User: The target is a DUF1653 domain-containing protein from Oscillospiraceae.

Target sequence: MAGRRICAGYYRRYDGKTVYVISTATDADTGEEIVIWTTYPFADVPRYCTSSKKSFCSFMEVNGERRAKYKRLMNMKISEAAIERLEDEGFRGPVRKRHCR

Starting binder: SEEDEEENLSLLRRLLRIVERAAERKKISRPAAIRILQMLFIQAQNAGIPVESMAEVVEAFRNDPGDAIEVLRALAKELLRRLEEQAEE

Computed backbone of the complex, before any changes:
Amino acid sequence: MAGRRICAGYYRRYDGKTVYVISTATDADTGEEIVIWTTYPFADVPRYCTSSKKSFCSFMEVNGERRAKYKRLMNMKISEAAIERLEDEGFRGPVRKRHCR
Amino acid sequence: SEEDEEENLSLLRRLLRIVERAAERKKISRPAAIRILQMLFIQAQNAGIPVESMAEVVEAFRNDPGDAIEVLRALAKELLRRLEEQAEE
Repeated sequence: MAGRRICAGYYRRYDGKTVYVISTATDADTGEEIVIWTTYPFADVPRYCTSSKKSFCSFMEVNGERRAKYKRLMNMKISEAAIERLEDEGFRGPVRKRHCR
Repeated sequence: SEEDEEENLSLLRRLLRIVERAAERKKISRPAAIRILQMLFIQAQNAGIPVESMAEVVEAFRNDPGDAIEVLRALAKELLRRLEEQAEE
């Protein structure tokens, strides 16, 4: 009777944005199952958002066609340039002054 | 595919080296740590390997940057171990 299990990971939202689902939880007051997610790219200060599981798993109409609100992403790519930047920034890349020590 | 698998291993080995250098220096910027975490989670998702929840990593960053480095290192090493096991099959 429980709905489909929501796996943690990256999902594409209907508006084109990517989110990372952290987990599900149960609202202690209502008993409603909720999905907890954060933004992609991950923010420096984590921002957590929730959606009911019912809404998360629901569909919407786009151009007369039924479309899932969220779809789990497959075969994501990491660019060579992104890795190279980490290799450089971690050791010798441009560094902004820090506000405090 | 074999090409994808080798590329994933190569990327993961590079990520591990980045984290190990950060551990030696006991220093990593918060944006760099977050980008590494994102990349490790991408690798895990592509490989079908479960990973620790993001909440544990966030708590490590809040408590001690050194803890964040050790969490990233442990995650990268575990992913590499599992991917190498998959390649041997």

Expert: Every structure and binding outcome here is computed, not measured.

User: The first binder mutant is p.Arg35Lys with p.Ile42Trp. Arg35 touches the target's Leu86, and Ile42 its Tyr10, Met76 and Ile78. What happens?

Expert: By the model, it is less likely to bind, so the start remains the incumbent. The binder shifts, Lys35 only grazes target Leu86, and Trp42 loses Ile78. The indole may be too bulky.

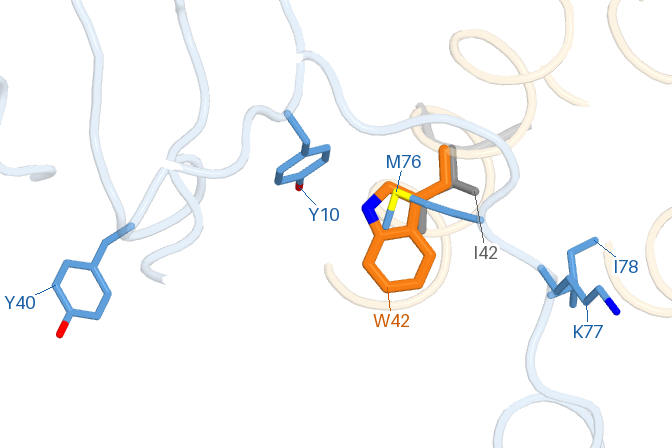
Binder p.Ile42Trp, old side chain gray and new orange, with target Tyr10, Met76 and Ile78 in blue. In every panel, a dashed line is a polar contact in that particular model; only those that persist from model to model count as bonds in the text.

User: What about p.Lys27Glu, p.Ile34Tyr and p.Phe41Arg? Loop residue Lys27 has no steady partner, Ile34 touches target Phe42 and Asp44, and Phe41 meets Tyr10, Tyr20 and Phe42.

Expert: Predicted binding is far less likely, and no reliable placement emerges. Burying arginine's charge among aromatics is one possible cause.

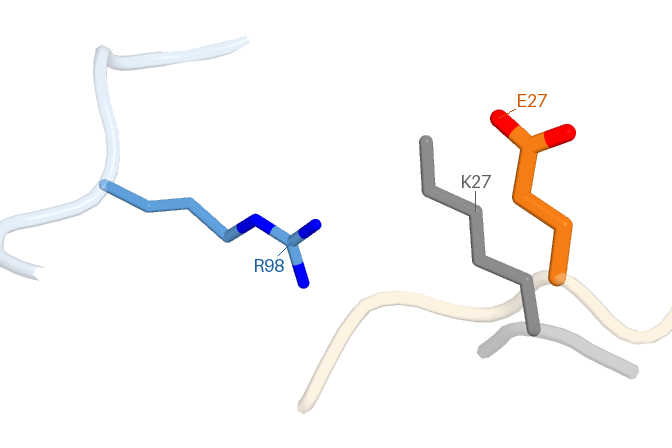
Binder p.Lys27Glu, overlaid on the earlier pose, with target Arg98.

User: And p.Arg30Glu, p.Ala32Gly and p.Ile42Ala? Arg30 hydrogen-bonds to target Asp44's backbone, Ala32 grazes Leu86, and Ile42 touches Tyr10, Met76 and Ile78.

Expert: The model rates this less likely to bind. The binder moves, Glu30 and Gly32 lack steady partners, and Ala42 loses target Ile78. Glutamate may repel Asp44, while glycine may loosen helix 2.

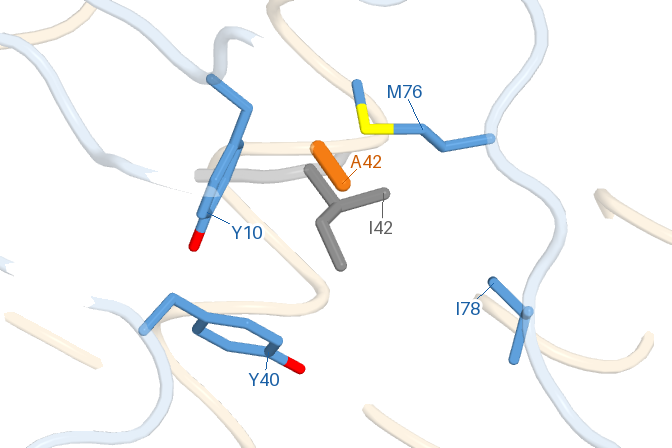
Binder p.Ile42Ala with target Tyr10, Met76 and Ile78.

User: How do p.Phe41Leu and p.Gln45Thr fare? Phe41 sits among the target's aromatics, and Gln45 hydrogen-bonds to its backbone at Tyr10 and Leu73.

Expert: This mutant is more likely to bind, by the model, and becomes the incumbent. Leu41 keeps the aromatic contacts, while Thr45 hydrogen-bonds with target Tyr10 and Arg72. Position 41 apparently needs no ring, though neither mutation can be credited alone.

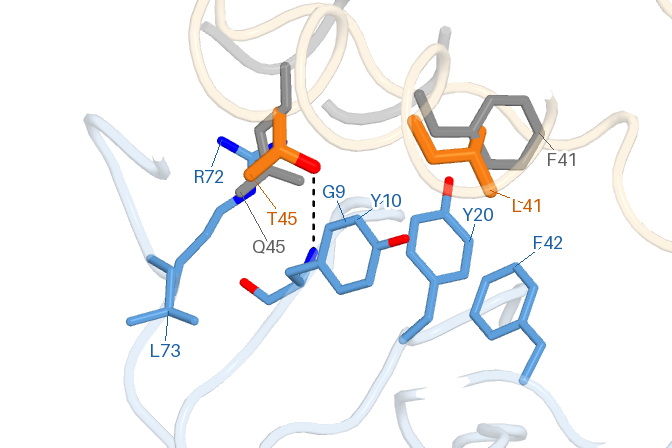
Binder p.Gln45Thr and p.Phe41Leu with target Tyr10, Tyr20, Phe42 and Arg72.

User: Consider p.Arg14Tyr, p.Arg17Tyr and p.Gln38Asn. Arg14 forms salt bridges with target Glu80 and Glu87, Arg17 grazes Glu87, and Gln38 hydrogen-bonds with Tyr10 and Phe42.

Expert: Binding becomes far less likely in the model. Both tyrosines lie against target Pro94, and Tyr14 hydrogen-bonds to Glu87, but the salt bridges vanish. The shorter Asn38 holds only target Tyr10. Either loss could be costly.

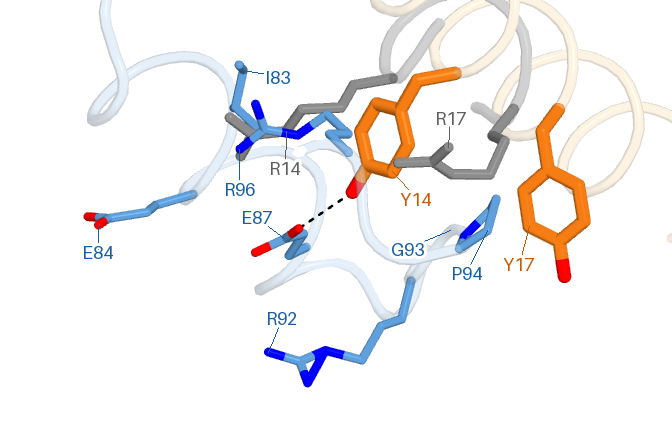
Binder p.Arg14Tyr and p.Arg17Tyr with target Glu87 and Pro94.

User: What of p.Ala32Phe, p.Ile36Leu and p.Ile42Tyr? Ala32 brushes target Leu86 and Glu89, Ile36 touches Leu86, and Ile42 meets Tyr10, Met76 and Ile78.

Expert: The model finds this far less likely to bind and cannot place it confidently. Added rings may crowd helix 2 against the target.

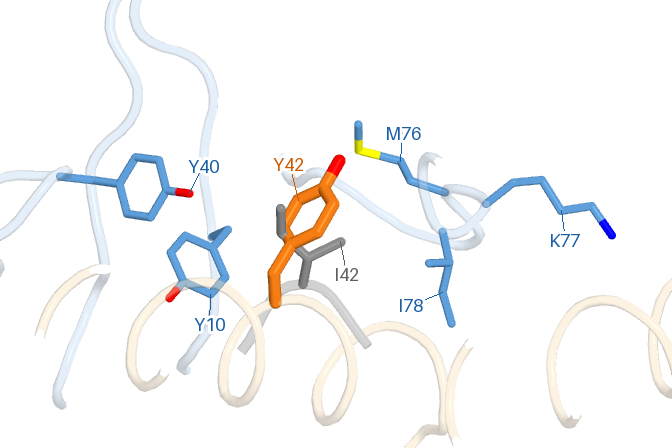
Binder p.Ile42Tyr with target Tyr10, Met76 and Ile78.

User: And p.Ile42Met, p.Pro50Glu and p.Val58Phe? Ile42 has those same partners, loop residue Pro50 grazes target Cys7 and Ala8, and helix 3's Val58 touches Pro46.

Expert: Predicted binding is more likely, making this the incumbent. Met42 trades target Ile78 for Tyr40, Glu50 pairs with Arg5, and Phe58 spans Phe42, Pro46 and Tyr48. Broader packing and the salt bridge may both help.

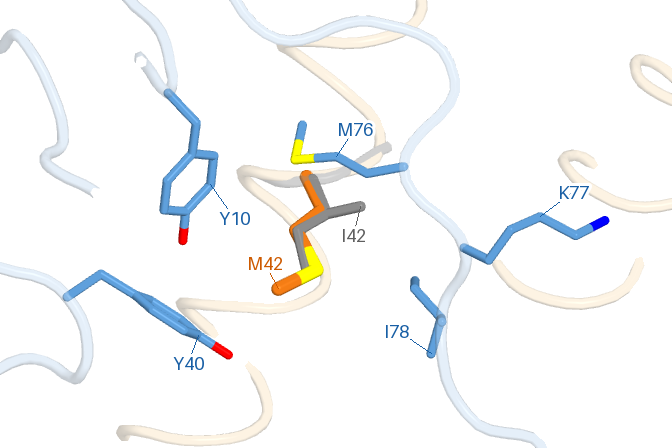
Binder p.Ile42Met with target Tyr10, Tyr40 and Met76.

User: Take p.Ile18Val, p.Met42Thr and p.Thr45Phe. Ile18 touches target Leu86 and Glu87, while Met42 and Thr45 both meet Tyr10 and Met76.

Expert: The modelled likelihood hardly moves, so the incumbent stays. Val18 keeps its partners, Thr42 hydrogen-bonds to target Tyr10, and Phe45 covers Arg72 through Met76. Extra packing may offset Thr45's lost hydrogen bonds.

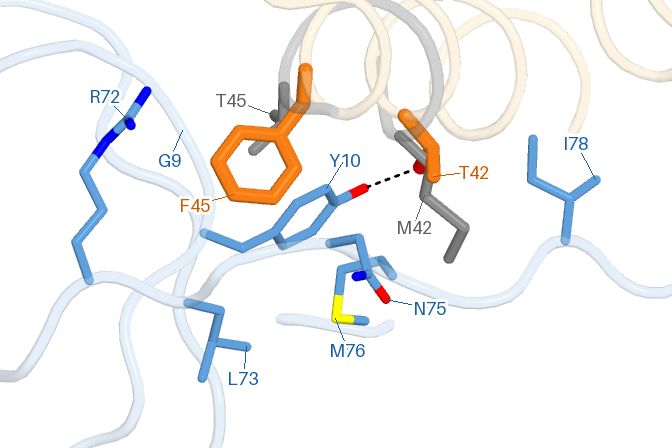
Binder p.Thr45Phe and p.Met42Thr with target Tyr10, Arg72 and Met76.

User: What about p.Leu11Thr, p.Arg35Tyr and p.Met54Glu? Leu11 grazes target Ile78 and Ile83, Arg35 now pairs with Glu89, and Met54 rests on Tyr20 and Ile22.

Expert: These make binding less likely, by the model. Thr11 touches target Ile83, Tyr35 swaps the salt bridge for contact with Pro94, and Glu54 scarcely reaches Tyr20 and Ile22. A carboxylate probably suits that nonpolar patch poorly.

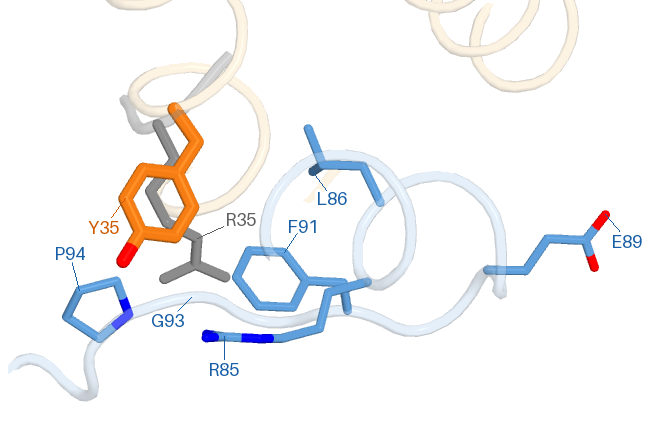
Binder p.Arg35Tyr with target Glu89 and Pro94.

User: And p.Glu7Met, p.Arg30Lys and p.Ile34Leu? Glu7 brushes target Lys77, and the other two touch Asp44.

Expert: The model calls it about as likely to bind, and it is not kept. Met7 has no steady partner, Lys30 hydrogen-bonds to target Asp44's backbone, and Leu34 meets Phe42. Both conservative swaps plausibly preserve the local chemistry.

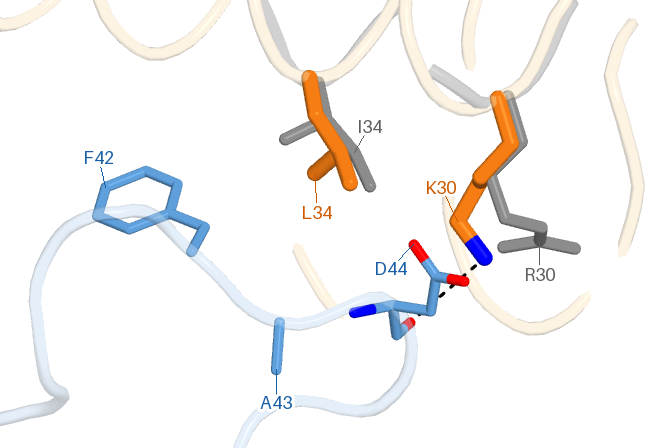
Binder p.Ile34Leu and p.Arg30Lys with target Phe42 and Asp44.

User: How about p.Ile34Ala, p.Met42Ala and p.Gln43Thr? Ile34 touches target Asp44, Met42 meets Tyr10, Tyr40 and Met76, and Gln43 touches Ile78.

Expert: More likely to bind by the model, this becomes the incumbent. Ala34 keeps target Asp44, Ala42 meets Met76 and Ile78, and Thr43 grazes Ile78. Binder Arg35 gains a hydrogen bond to target Phe42's backbone. Smaller side chains may let helix 2 settle differently.

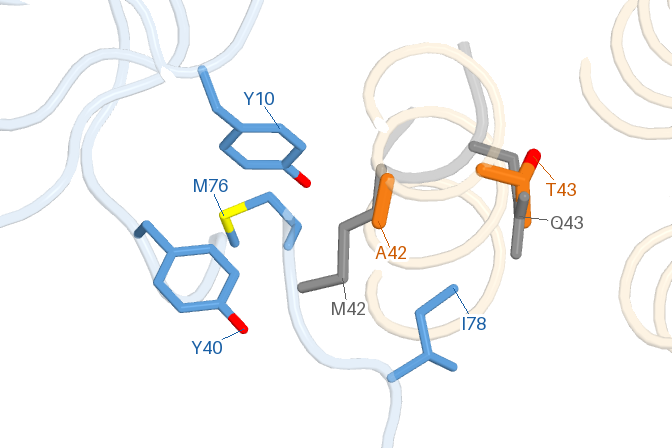
Binder p.Met42Ala and p.Gln43Thr with target Met76 and Ile78.

User: Consider p.Arg14Gln, p.Leu37Ser and p.Ala42Asp. Arg14 pairs with target Glu80 and Glu87, Leu37 touches Phe42, and Ala42 meets Met76 and Ile78.

Expert: The predicted chance of binding falls sharply, with no dependable pose. Lost charge pairing, lost nonpolar contact and a buried aspartate are all plausible causes.

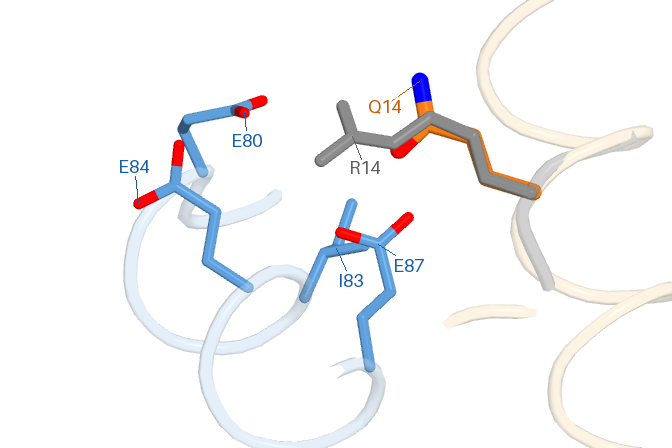
Binder p.Arg14Gln, overlaid on the earlier pose, with target Glu80 and Glu87.

User: What of p.Arg21Tyr, p.Pro31Arg and p.Phe61Met? The old residues touch target Phe91, Asp44 and Pro46, respectively.

Expert: Binding is about equally likely in the model, so the incumbent holds. Each keeps its partner, and Tyr21 adds target Gly90, suggesting tolerant positions.

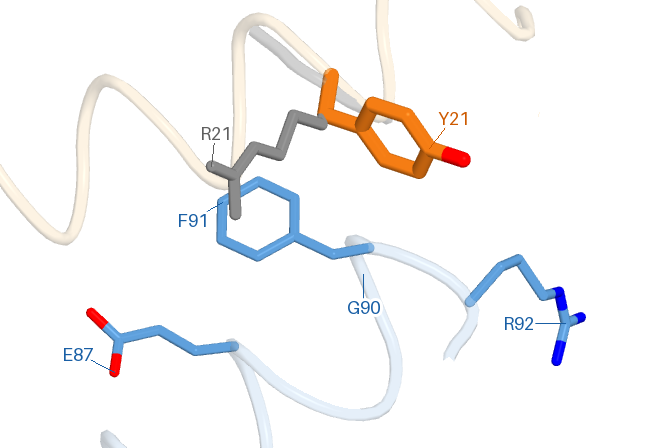
Binder p.Arg21Tyr with target Gly90 and Phe91.

User: And p.Ala32Ser, p.Met39Leu and p.Glu50Asn? Ala32 grazes target Leu86 and Glu89, Met39 meets Ile78, Ala82, Ile83 and Leu86, and Glu50 now pairs with Arg72.

Expert: The prediction is essentially unchanged, and the incumbent stays. Ser32 and Asn50 hydrogen-bond to target Glu89 and Arg72 respectively, while Leu39 makes only glancing contact. New packing by binder Leu11 and Arg35 may compensate.

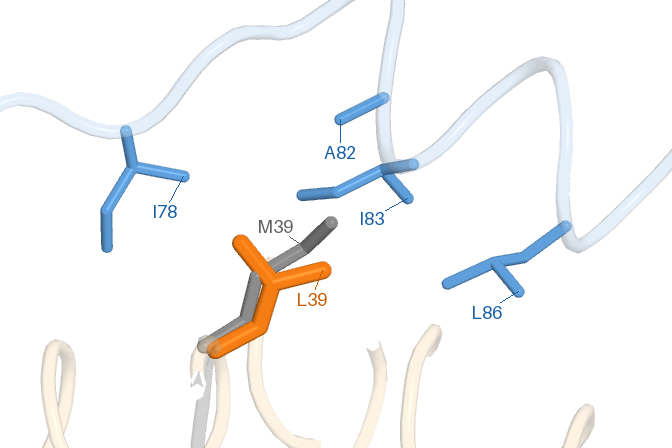
Binder p.Met39Leu with target Ile78, Ile83 and Leu86.

User: Take p.Thr45Ile and p.Asn46Phe. Thr45 lies along target Met74 through Met76, and Asn46 hydrogen-bonds to Met76's backbone.

Expert: By the model, this pair is less likely to bind. Ile45 keeps its partners, but Phe46 merely brushes target Asn75 and Met76. The missing hydrogen bond is a likely cost.

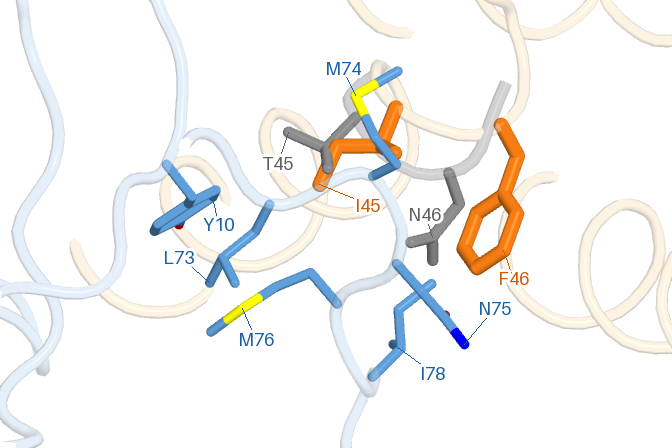
Binder p.Thr45Ile and p.Asn46Phe with target Met74, Asn75 and Met76.

User: How about p.Leu11Met, p.Leu37Ile and p.Ala55Val? Leu11 grazes target Ile78 and Ile83, Leu37 touches Phe42, and Ala55 brushes Ile22 and Ser23.

Expert: The model sees similar odds of binding, leaving the incumbent in place. Met11 sits more fully against target Ile78 and Ile83, and the others keep their contacts. These nonpolar swaps seem tolerated.

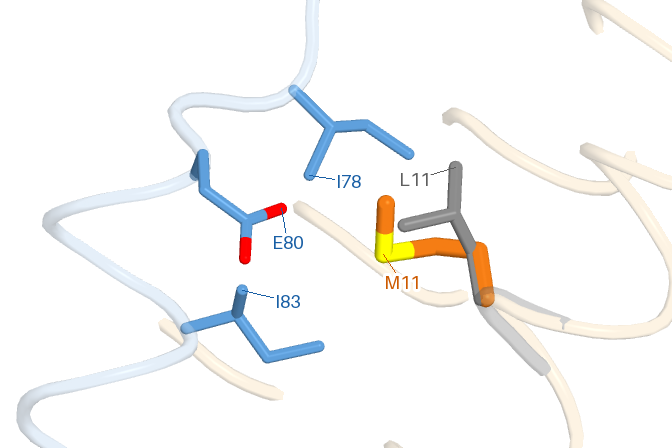
Binder p.Leu11Met with target Ile78 and Ile83.

User: What about p.Ala32Ser, p.Leu37Phe and p.Gln38Arg? Ala32 grazes target Leu86 and Glu89, Leu37 touches Phe42, and Gln38 hydrogen-bonds with Tyr10 and Phe42.

Expert: This mutant is far less likely to bind, by the model. The binder shifts: Ser32 hydrogen-bonds to target Glu89, Phe37 meets Pro41, and Arg38 touches Phe42 without glutamine's hydrogen bonds. Their loss may unseat helix 2.

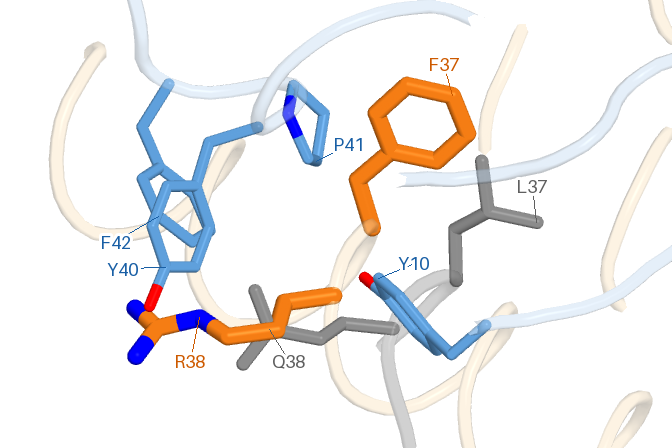
Binder p.Gln38Arg and p.Leu37Phe with target Tyr10, Pro41 and Phe42.

User: And p.Pro31His, p.Asn46Val and p.Phe58Arg? Pro31 touches target Asp44, Asn46 hydrogen-bonds to Met76, and Phe58 nestles among Tyr20, Ile22, Phe42, Pro46 and Tyr48.

Expert: Modelled binding is far less likely, with no trustworthy placement. Arginine probably fits that nonpolar pocket badly, and valine's side chain cannot hydrogen-bond.

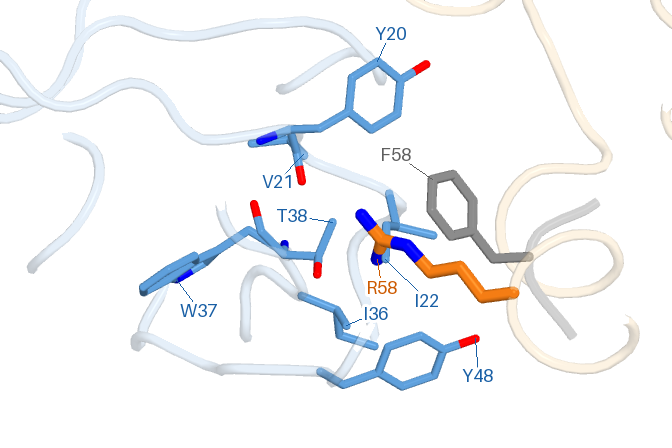
Binder p.Phe58Arg, overlaid on the earlier pose, with target Tyr20, Ile22 and Tyr48.

User: Which design is best overall?

Expert: The incumbent, carrying p.Ile34Ala, p.Phe41Leu, p.Ile42Ala, p.Gln43Thr, p.Gln45Thr, p.Pro50Glu and p.Val58Phe. The model places it confidently and finds it far more likely to bind than the start.

Its sequence: SEEDEEENLSLLRRLLRIVERAAERKKISRPAAARILQMLLATATNAGIEVESMAEVFEAFRNDPGDAIEVLRALAKELLRRLEEQAEE

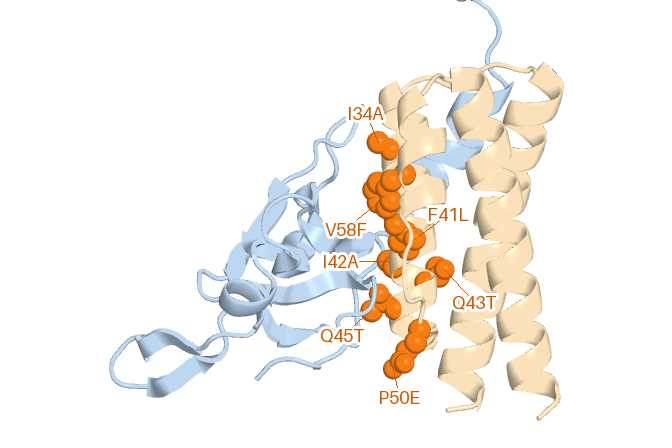
The final complex, target pale blue and binder pale orange, with changed side chains as orange spheres.

User: What does this target want from a binder?

Expert: The predictions favor a helix 2 with nonpolar residues at 37 and 41 against the target's aromatics, and Gln38 and Asn46 hydrogen-bonding to its backbone at Phe42 and Met76. Around that, they favor binder Arg14 facing target Glu80 and Glu87, a polar residue at 50 near target Arg72, and an aromatic at 58 beside target Pro46 and Tyr48. Binder position 42 accepts alanine, threonine or methionine, depending on accompanying changes.

They disfavor large rings or aspartate at binder position 42, charges at 41, 54 or 58, and replacing Arg14, Gln38 or Asn46. Since every mutant combines mutations, each of these preferences is an inference.